# Designing a minibinder for a TfoX N-terminal domain-containing protein

Target sequence: MHSDPGLVARVRDHIGRTRGVSEKVMFGGVAFFLDGNIVAGVWHEDLIARLGPAAADALDEPHVRPFDITGRPMTNWVMVDPDGIDTQRQLADWLGRALAFVGTLPAKPLKPRRS

Starting binder: SEEEELEAIAKIIETEEGREAFAKKYAKILARRYPDLLGIEEGDSEEEIVEKVADFLDEIALLGYLLDDDPEFYYNFLRLLKEAKEEKKKQ

Structure prediction before any mutation:
């Protein structure tokens, strides 16, 4: 597993109280879902946050960079360094922004796998 | 066009059979390029590497459904596959 277990536990403790939240290992990291929509993740020691259109302004904040684990940035997403999520207040703020965006999206039911 | 190439790869990996065939053909290239994304570990056998690559392809195929409102994200993962395919052509 290529995600810091301490950070995963902190994220789980914060958003796991929200109804409709689940988690799954994906791409060597951990992804968190709200009603079937990816909302956040942990990759190594960094937080991934799905902010949608707000991501562009968030990139001007300290400790924030493009989410680019493929070598190319993902426009609606950010990565936040450990210094930007050191305190529970910092972490809760990023997760709150992500939940606010993802909460505007329609729920995604489980989709049968295509053959 | 690039978009057409990515959609062709997407169609290949939609099925378990396509994922298995793609994984067998490109496993060494993908494992070398993206060991962290694939979870490649020291001591993995060739069969274990193919299985990890097949799981990775399954996760990418799932992204097409999960992020149908954010296709850029999905296409960036498909481009990893396109690049492995291009490298193979040069070998």
């Amino acid at each position: 597993m290529h995600s810091d277990p301490g950070l995963v536990a902190r994220v789980r403790d914060h958003i796991g109280r929200t109804r409709g939240v689940s988690e799954k290992v994906m791409f060597g990291g951990v992804a968190f879902f709200l009603d079937g929509n990816i909302v956040a993740g942990v990759w190594h020691e960094d937080l991934i946050a799905r902010l949608g259109p707000a991501a562009a302004d968030a990139l001007d904040e300290p400790h924030v960079r493009p989410f680019d684990i493929t070598g190319r940035p993902m426009t609606n997403w950010v990565m936040v360094d450990p210094d930007g999520i050191d305190t529970q207040r910092q972490l809760a703020d990023w997760l709150g922004r992500a939940l606010a965006f993802v909460g505007t999206l329609p729920a995604k039911p489980l989709k049968p796998r295509r053959s | 066009s690039e978009e057409e190439e990515l959609e062709a790869i997407a169609k290949i990996i939609e099925t378990e059979e396509g994922r298995e065939a793609f994984a067998k053909k490109y496993a060494k290239i993908l494992a070398r390029r993206y060991p962290d994304l694939l979870g490649i570990e020291e001591g993995d056998s060739e069969e274990e590497i193919v299985e990890k690559v097949a799981d990775f392809l399954d996760e990418i195929a799932l992204l097409g459904y999960l992020l149908d409102d954010d296709p850029e994200f999905y296409y960036n993962f498909l481009r990893l596959l396109k690049e492995a395919k291009e490298e193979k052509k040069k070998q």

All structures and outcomes here come from computation, with no laboratory measurement behind them.

## The faces of helices 3 and 4

Problem: The starting binder is the first incumbent, the best design so far, on which each candidate is built and against which it is judged. What does mutating its helix 4 with Leu80Tyr do?

Solution: The candidate ranks far lower and is discarded. Leu80 rests against target Thr70, whereas with tyrosine the binder cannot be placed reliably on the target. The ring may be too bulky, but there are no dependable contacts to confirm this.

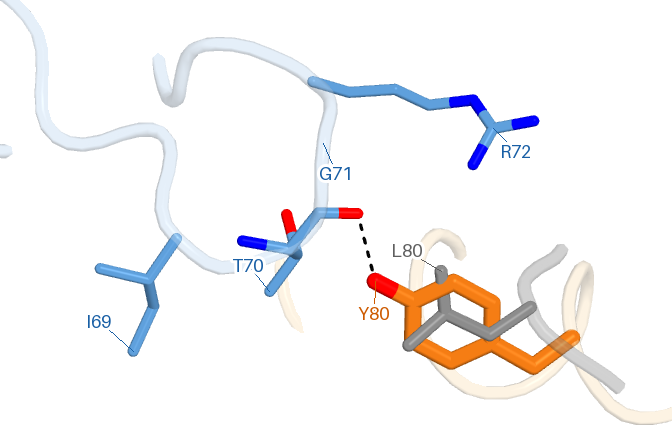
Leu80Tyr near target Thr70 and Arg72, with the old side chain gray, the new one orange and target residues blue. Each close-up shows one of several predicted models, with close polar atoms joined by dashes; the text counts only contacts that most of the models share.

Problem: How do Gly39Pro in a loop, Leu66Lys in helix 3 and Glu72Ile in helix 4 fare together?

Solution: They are predicted to diminish binding, so the incumbent stays. Lys66 keeps leucine's contact with target Phe33 and adds hydrogen bonds to target Gly36 and Lys108, but brings a charge beside an aromatic ring. Ile72 loses glutamate's hydrogen bonds to target Thr75. Either could be costly, while position 39 only grazes the target.

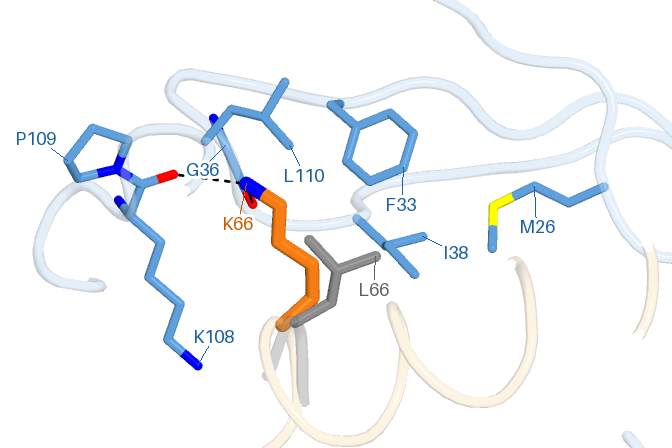
Leu66Lys near target Phe33, Gly36 and Lys108.

Problem: What follows from Glu59Gln in helix 3?

Solution: The rank is essentially unchanged, and the mutation is not kept. Both side chains lie against target Met26 and Phe27 and hydrogen-bond to the latter's backbone. The negative charge appears dispensable.

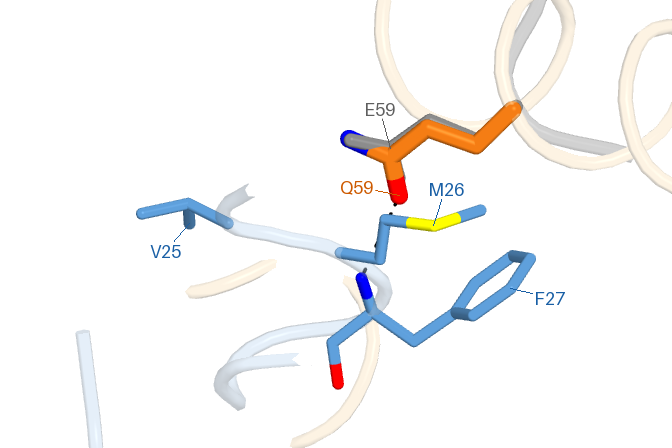
Glu59Gln beside target Met26 and Phe27.

Problem: How does Phe73Leu in helix 4 compare?

Solution: The modelled interaction gets stronger, making this the new incumbent. Leucine touches the same target residues as phenylalanine: Phe67, Met74 and Trp77. Nearby, binder Glu72 settles against target Met74 and Thr75, and binder Asp70 takes over from Asp69 in pairing with target Arg50, although two hydrogen bonds disappear. The smaller side chain may seat the helix better on this hydrophobic patch.

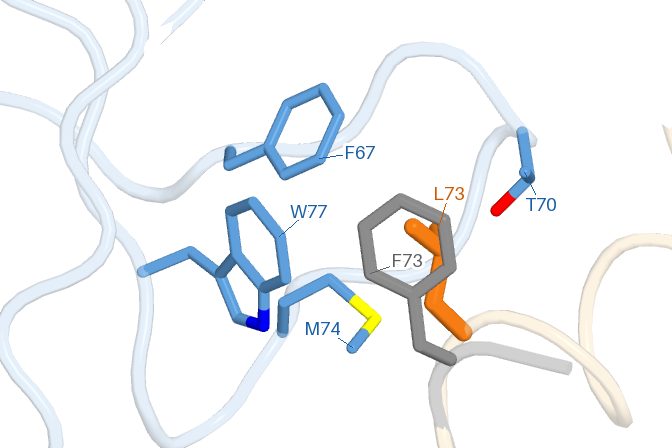
Phe73Leu among target Phe67, Met74 and Trp77.

Problem: What happens with Leu67Glu in helix 3 plus Leu73Tyr and Glu83Gln in helix 4?

Solution: This set is expected to hurt badly and is dropped. Glu67 gives up leucine's hydrophobic contact with target Trp77, and Gln83 loses the salt bridge to target Arg72. Tyr73 keeps its partners but returns a ring where leucine was preferred. All three could contribute.

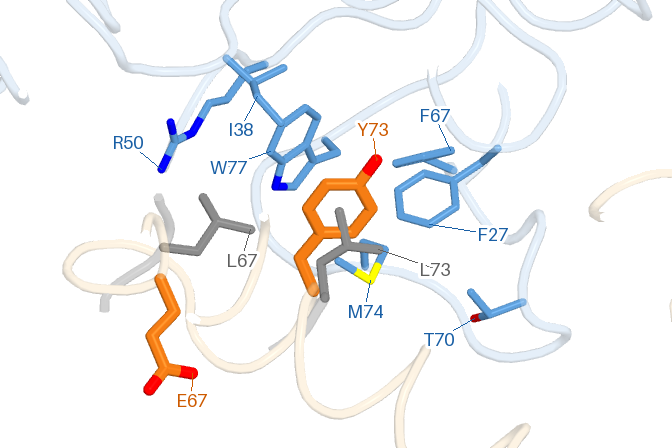
Leu73Tyr and Leu67Glu near target Phe67, Met74 and Trp77.

Problem: What is the effect of Glu14Val in helix 1 with Glu72Val in helix 4?

Solution: The modelled interaction gets much weaker, and the incumbent stands. Position 14 only brushes target Arg114 either way. Val72 still touches target Met74 but cannot reproduce glutamate's hydrogen bonds to target Thr75. That echoes Ile72 and suggests a preference for a polar side chain, though neither mutation was tried alone.

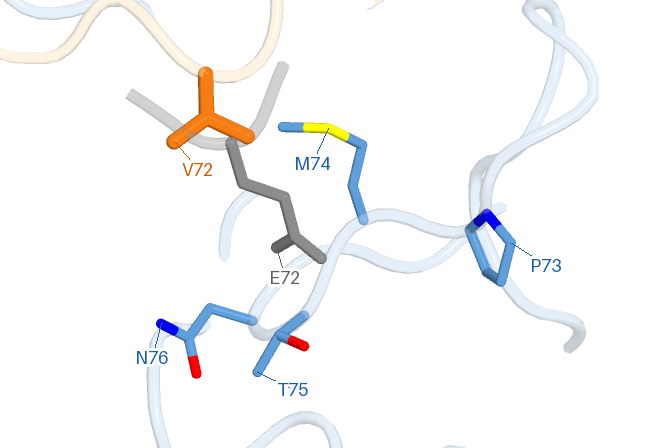
Glu72Val beside target Met74 and Thr75.

Problem: Where does a candidate with Glu59Lys, Ala61Pro and Tyr65Phe, all in helix 3, rank?

Solution: It ranks far lower and is set aside. Lys59 still touches target Phe27 but loses the hydrogen bond to its backbone and the contact with target Met26. The ring at 65 trades target Lys108 and Lys111 for Pro112. Proline, which lacks a backbone NH, may also distort this central helix.

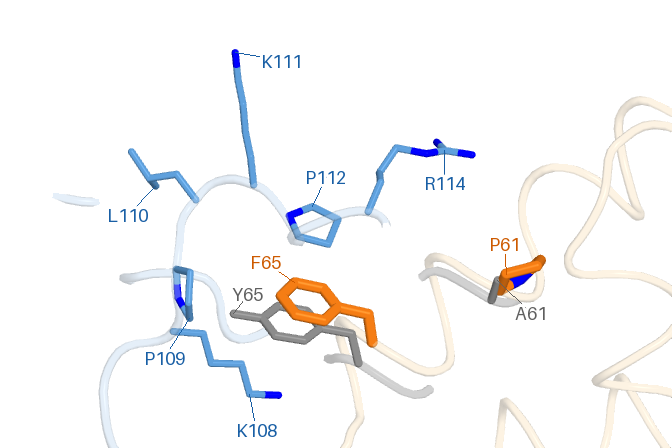
Tyr65Phe and Ala61Pro near target Lys108, Lys111, Pro112 and Arg114.

Problem: What comes of Leu66Asp in helix 3 with Phe77Tyr in helix 4?

Solution: Predicted binding diminishes, so neither is retained. Asp66 gains salt bridges to target Lys24 and Lys111 and stays against Phe33, but loses leucine's contact with target Ile38. Tyr77 keeps target Phe27 and Thr70 while losing Ile69. New ion pairs apparently fail to repay the loss of hydrophobic packing.

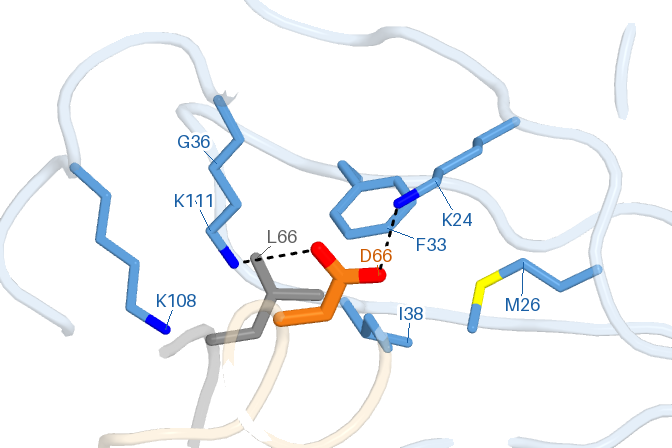
Leu66Asp among target Lys24, Phe33, Ile38 and Lys111.

## Loops and their neighbouring helices

Problem: How does the binder respond to Leu37Ile in a loop and Arg79Met in helix 4?

Solution: Its rank holds about steady, and the incumbent remains. Ile37 keeps target Trp43, exchanges Ile69 for Phe27 and forms a backbone hydrogen bond with target Gly28. Met79 still lies against target Arg72, without arginine's like-charge repulsion. Any benefit may be offset elsewhere, as binder Asp70 loses its salt bridge to target Arg50.

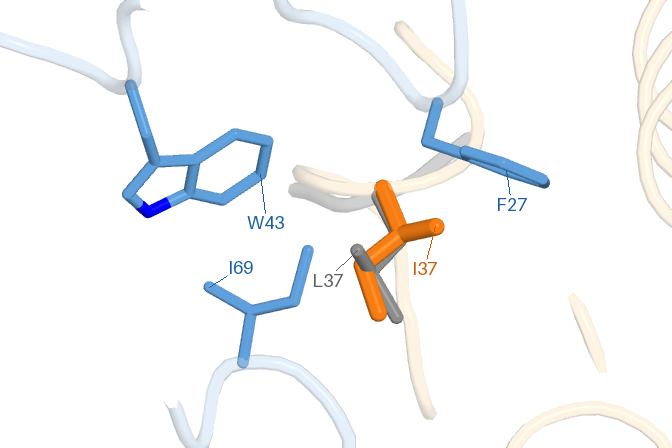
Leu37Ile near target Phe27, Trp43 and Ile69.

Problem: What does Asp68Ser do in the loop after helix 3?

Solution: Predicted binding hardly moves, so Asp68 stays. The salt bridge to target Lys108 becomes a hydrogen bond to the same residue. A small polar partner seems sufficient.

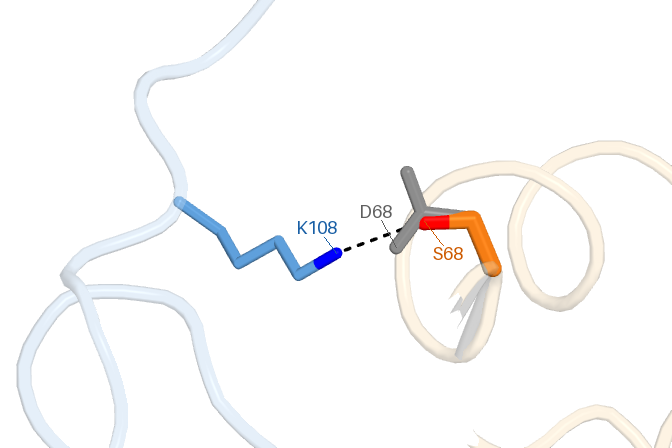
Asp68Ser beside target Lys108.

Problem: In and around that loop, how do Leu67Ile, Asp68Arg and Leu73Phe perform?

Solution: The candidate ranks lower and is not adopted. Ile67 keeps target Trp77 and adds Arg50. Arg68 loses the salt bridge to target Lys108, now a like charge, and Phe73 reverses an earlier gain. These last two are the likelier causes.

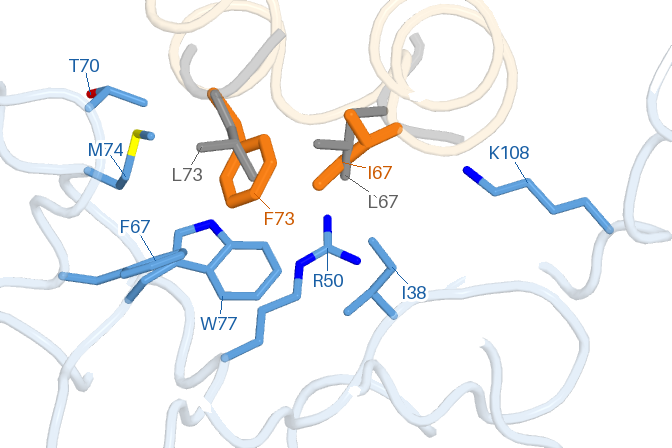
Leu73Phe and Leu67Ile near target Arg50, Phe67, Met74 and Trp77.

Problem: What results from Leu63Asp in helix 3 and Phe77Leu in helix 4?

Solution: The pair is predicted to diminish binding sharply and goes no further. Leu63 lies against target Met26 and Phe27, while aspartate makes no lasting contact. Leu77 retains target Phe27 and Thr70 but loses Ile69, and the binder shifts on the target. Stripping hydrophobic cover from around target Phe27 is a plausible cause.

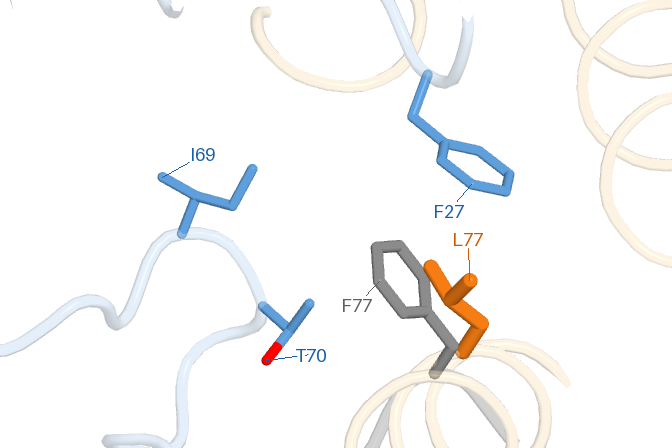
Phe77Leu near target Phe27, Ile69 and Thr70.

Problem: How does Glu59Gln fare alongside Leu62Glu in helix 3?

Solution: Together they are predicted to boost binding, and both enter the incumbent. Gln59 preserves glutamate's contacts. Leu62 merely leaned on target Lys24 and Lys111, whereas Glu62 forms a salt bridge with Lys24. Since Glu59Gln alone was neutral in an earlier incumbent, this charge pairing probably supplies the gain.

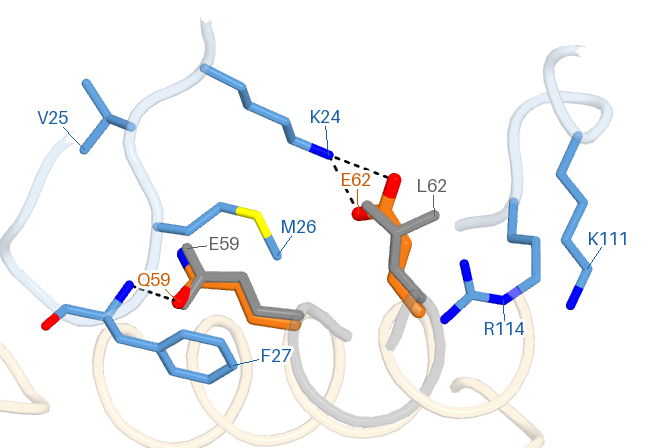
Glu59Gln and Leu62Glu near target Lys24, Met26 and Phe27.

## The rim and outlying positions

Problem: What about Leu38Ile in a loop, Ala54Leu in helix 3 and Gln91Glu at the C-terminus?

Solution: The modelled interaction is much the same, and none is carried forward. These positions have no steady hold on the target before or after, which fits the outcome.

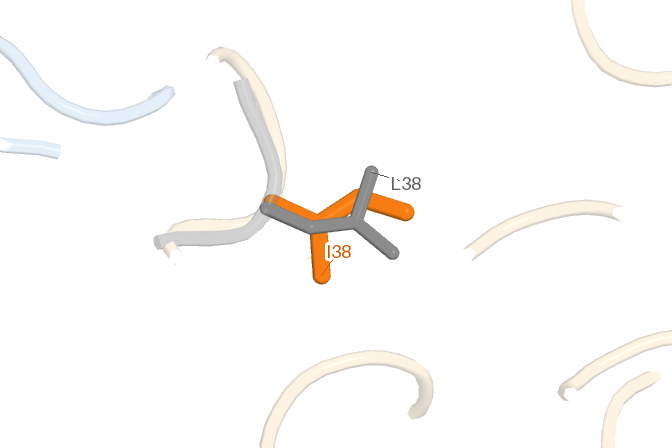
Leu38Ile, with no target residue close enough to show.

Problem: Does the loop mutation Ile40Val alter the ranking?

Solution: It makes no appreciable difference, and Ile40 remains. Neither side chain engages the target consistently, so removing one carbon has little to disturb at the interface.

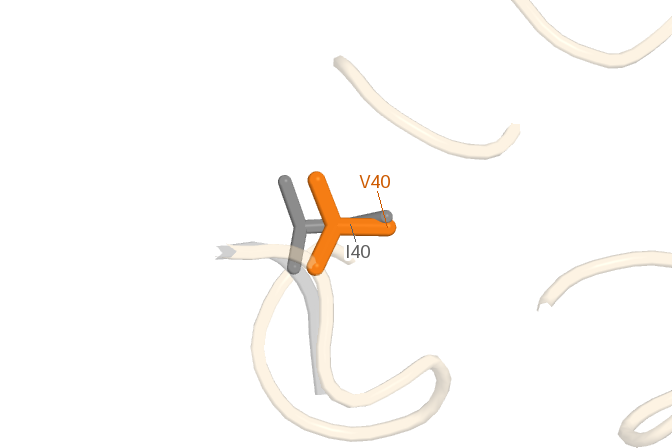
Ile40Val, with no target residue within drawing range.

Problem: How do three loop mutations, Gly43Asn, Asp69Gly and Pro71Glu, combine?

Solution: The candidate ranks higher and becomes the incumbent. Pro71 had no steady partner, but Glu71 forms salt bridges with target Arg50 and Lys108. Gly69 sacrifices only a glancing contact with Arg50, and position 43 stays clear of the target. Binder Glu62 also gains a salt bridge to target Arg114, while binder Tyr65 loses its hold on target Lys108 and Pro109. Glu71 is an attractive explanation, though its effect is not isolated.

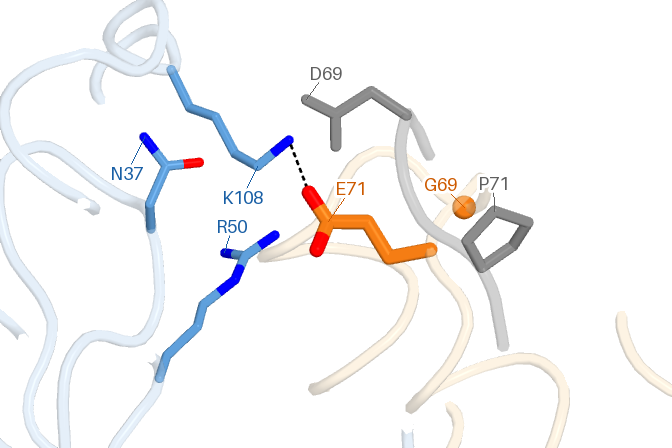
Pro71Glu and Asp69Gly near target Asn37, Arg50 and Lys108.

## Helix 3 and the loop beyond it

Problem: What do Asp58Thr in helix 3 and Glu71Tyr in the following loop do?

Solution: They are expected to hurt greatly, and the incumbent is kept. Thr58 loses aspartate's salt bridge and backbone hydrogen bond to target Arg114. Tyr71 loses the salt bridges to target Arg50 and Lys108. Neither finds a steady replacement, suggesting that at least one of these acidic anchors matters a great deal.

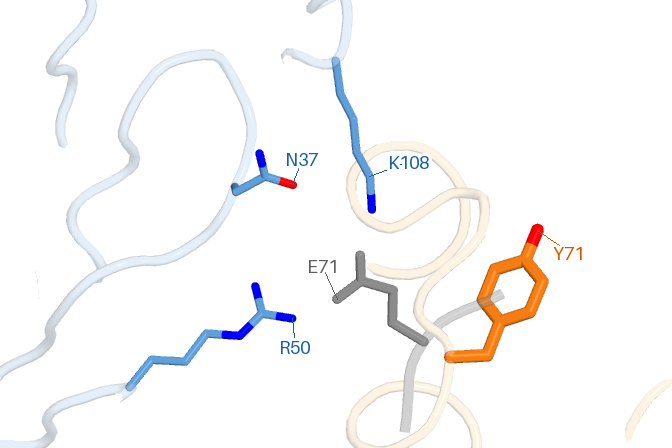
Glu71Tyr near target Arg50 and Lys108.

Problem: What is the outcome of Gln59Trp in helix 3?

Solution: The modelled interaction becomes far weaker, so Gln59 stays. Tryptophan lies against target Met26 and Phe27 but loses the hydrogen bond to the Phe27 backbone. Binder Ile60 and Leu63 also lose contact with Phe27, suggesting that the large ring crowds out its neighbours.

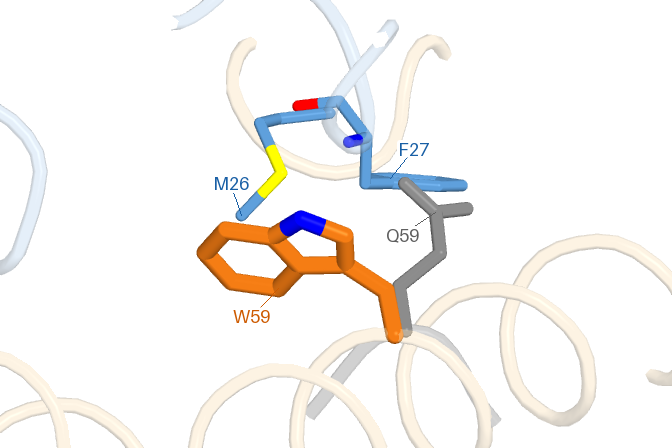
Gln59Trp beside target Met26 and Phe27.

## What this target wants

The best design carries Gly43Asn, Glu59Gln, Leu62Glu, Asp69Gly, Pro71Glu and Phe73Leu. It ranks far higher than the starting binder, and its interface is predicted with confidence.

Final sequence: SEEEELEAIAKIIETEEGREAFAKKYAKILARRYPDLLGIEENDSEEEIVEKVADFLDQIAELGYLLDGDEELYYNFLRLLKEAKEEKKKQ

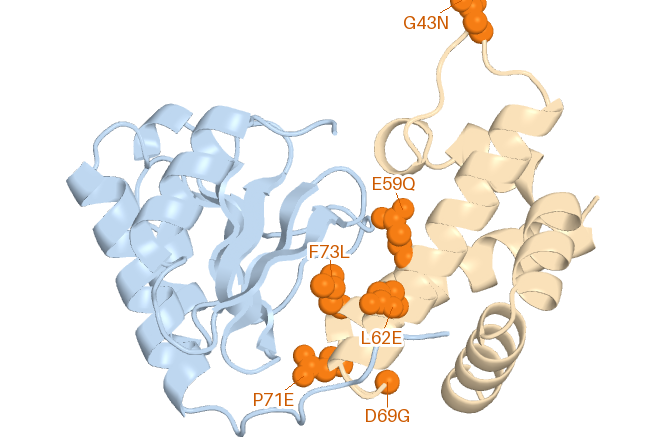
The final complex, with the target pale blue, the binder pale orange and side chains that differ from the start as orange spheres.

The predictions favor a hydrophobic centre. Binder Phe56, Ile60, Leu63 and Phe77 gather around target Phe27, while binder Leu66 and Leu67 cover target Phe33 and Ile38. At binder position 73, leucine suits target Phe67 and Met74 better than phenylalanine does, and binder Leu80 fits against target Thr70. Binder position 59 does best with glutamine or glutamate, which hydrogen-bond to the backbone of target Phe27.

Around this centre, they favor acids facing the target's basic residues: binder Asp58 toward Arg114, Glu62 toward Lys24 and Arg114, Glu71 toward Arg50 and Lys108, and Glu83 toward Arg72. Binder position 68 accepts aspartate or serine beside target Lys108, and Tyr65 lies along the target's C-terminal tail.

The predictions argue most directly against tryptophan at binder position 59 and tyrosine at 80. More tentatively, because these mutations came in groups, they advise avoiding charges at 63, 66 and 67, arginine at 68, branched hydrophobic residues at 72, proline within helix 3, and removal of the acids at 58 and 71.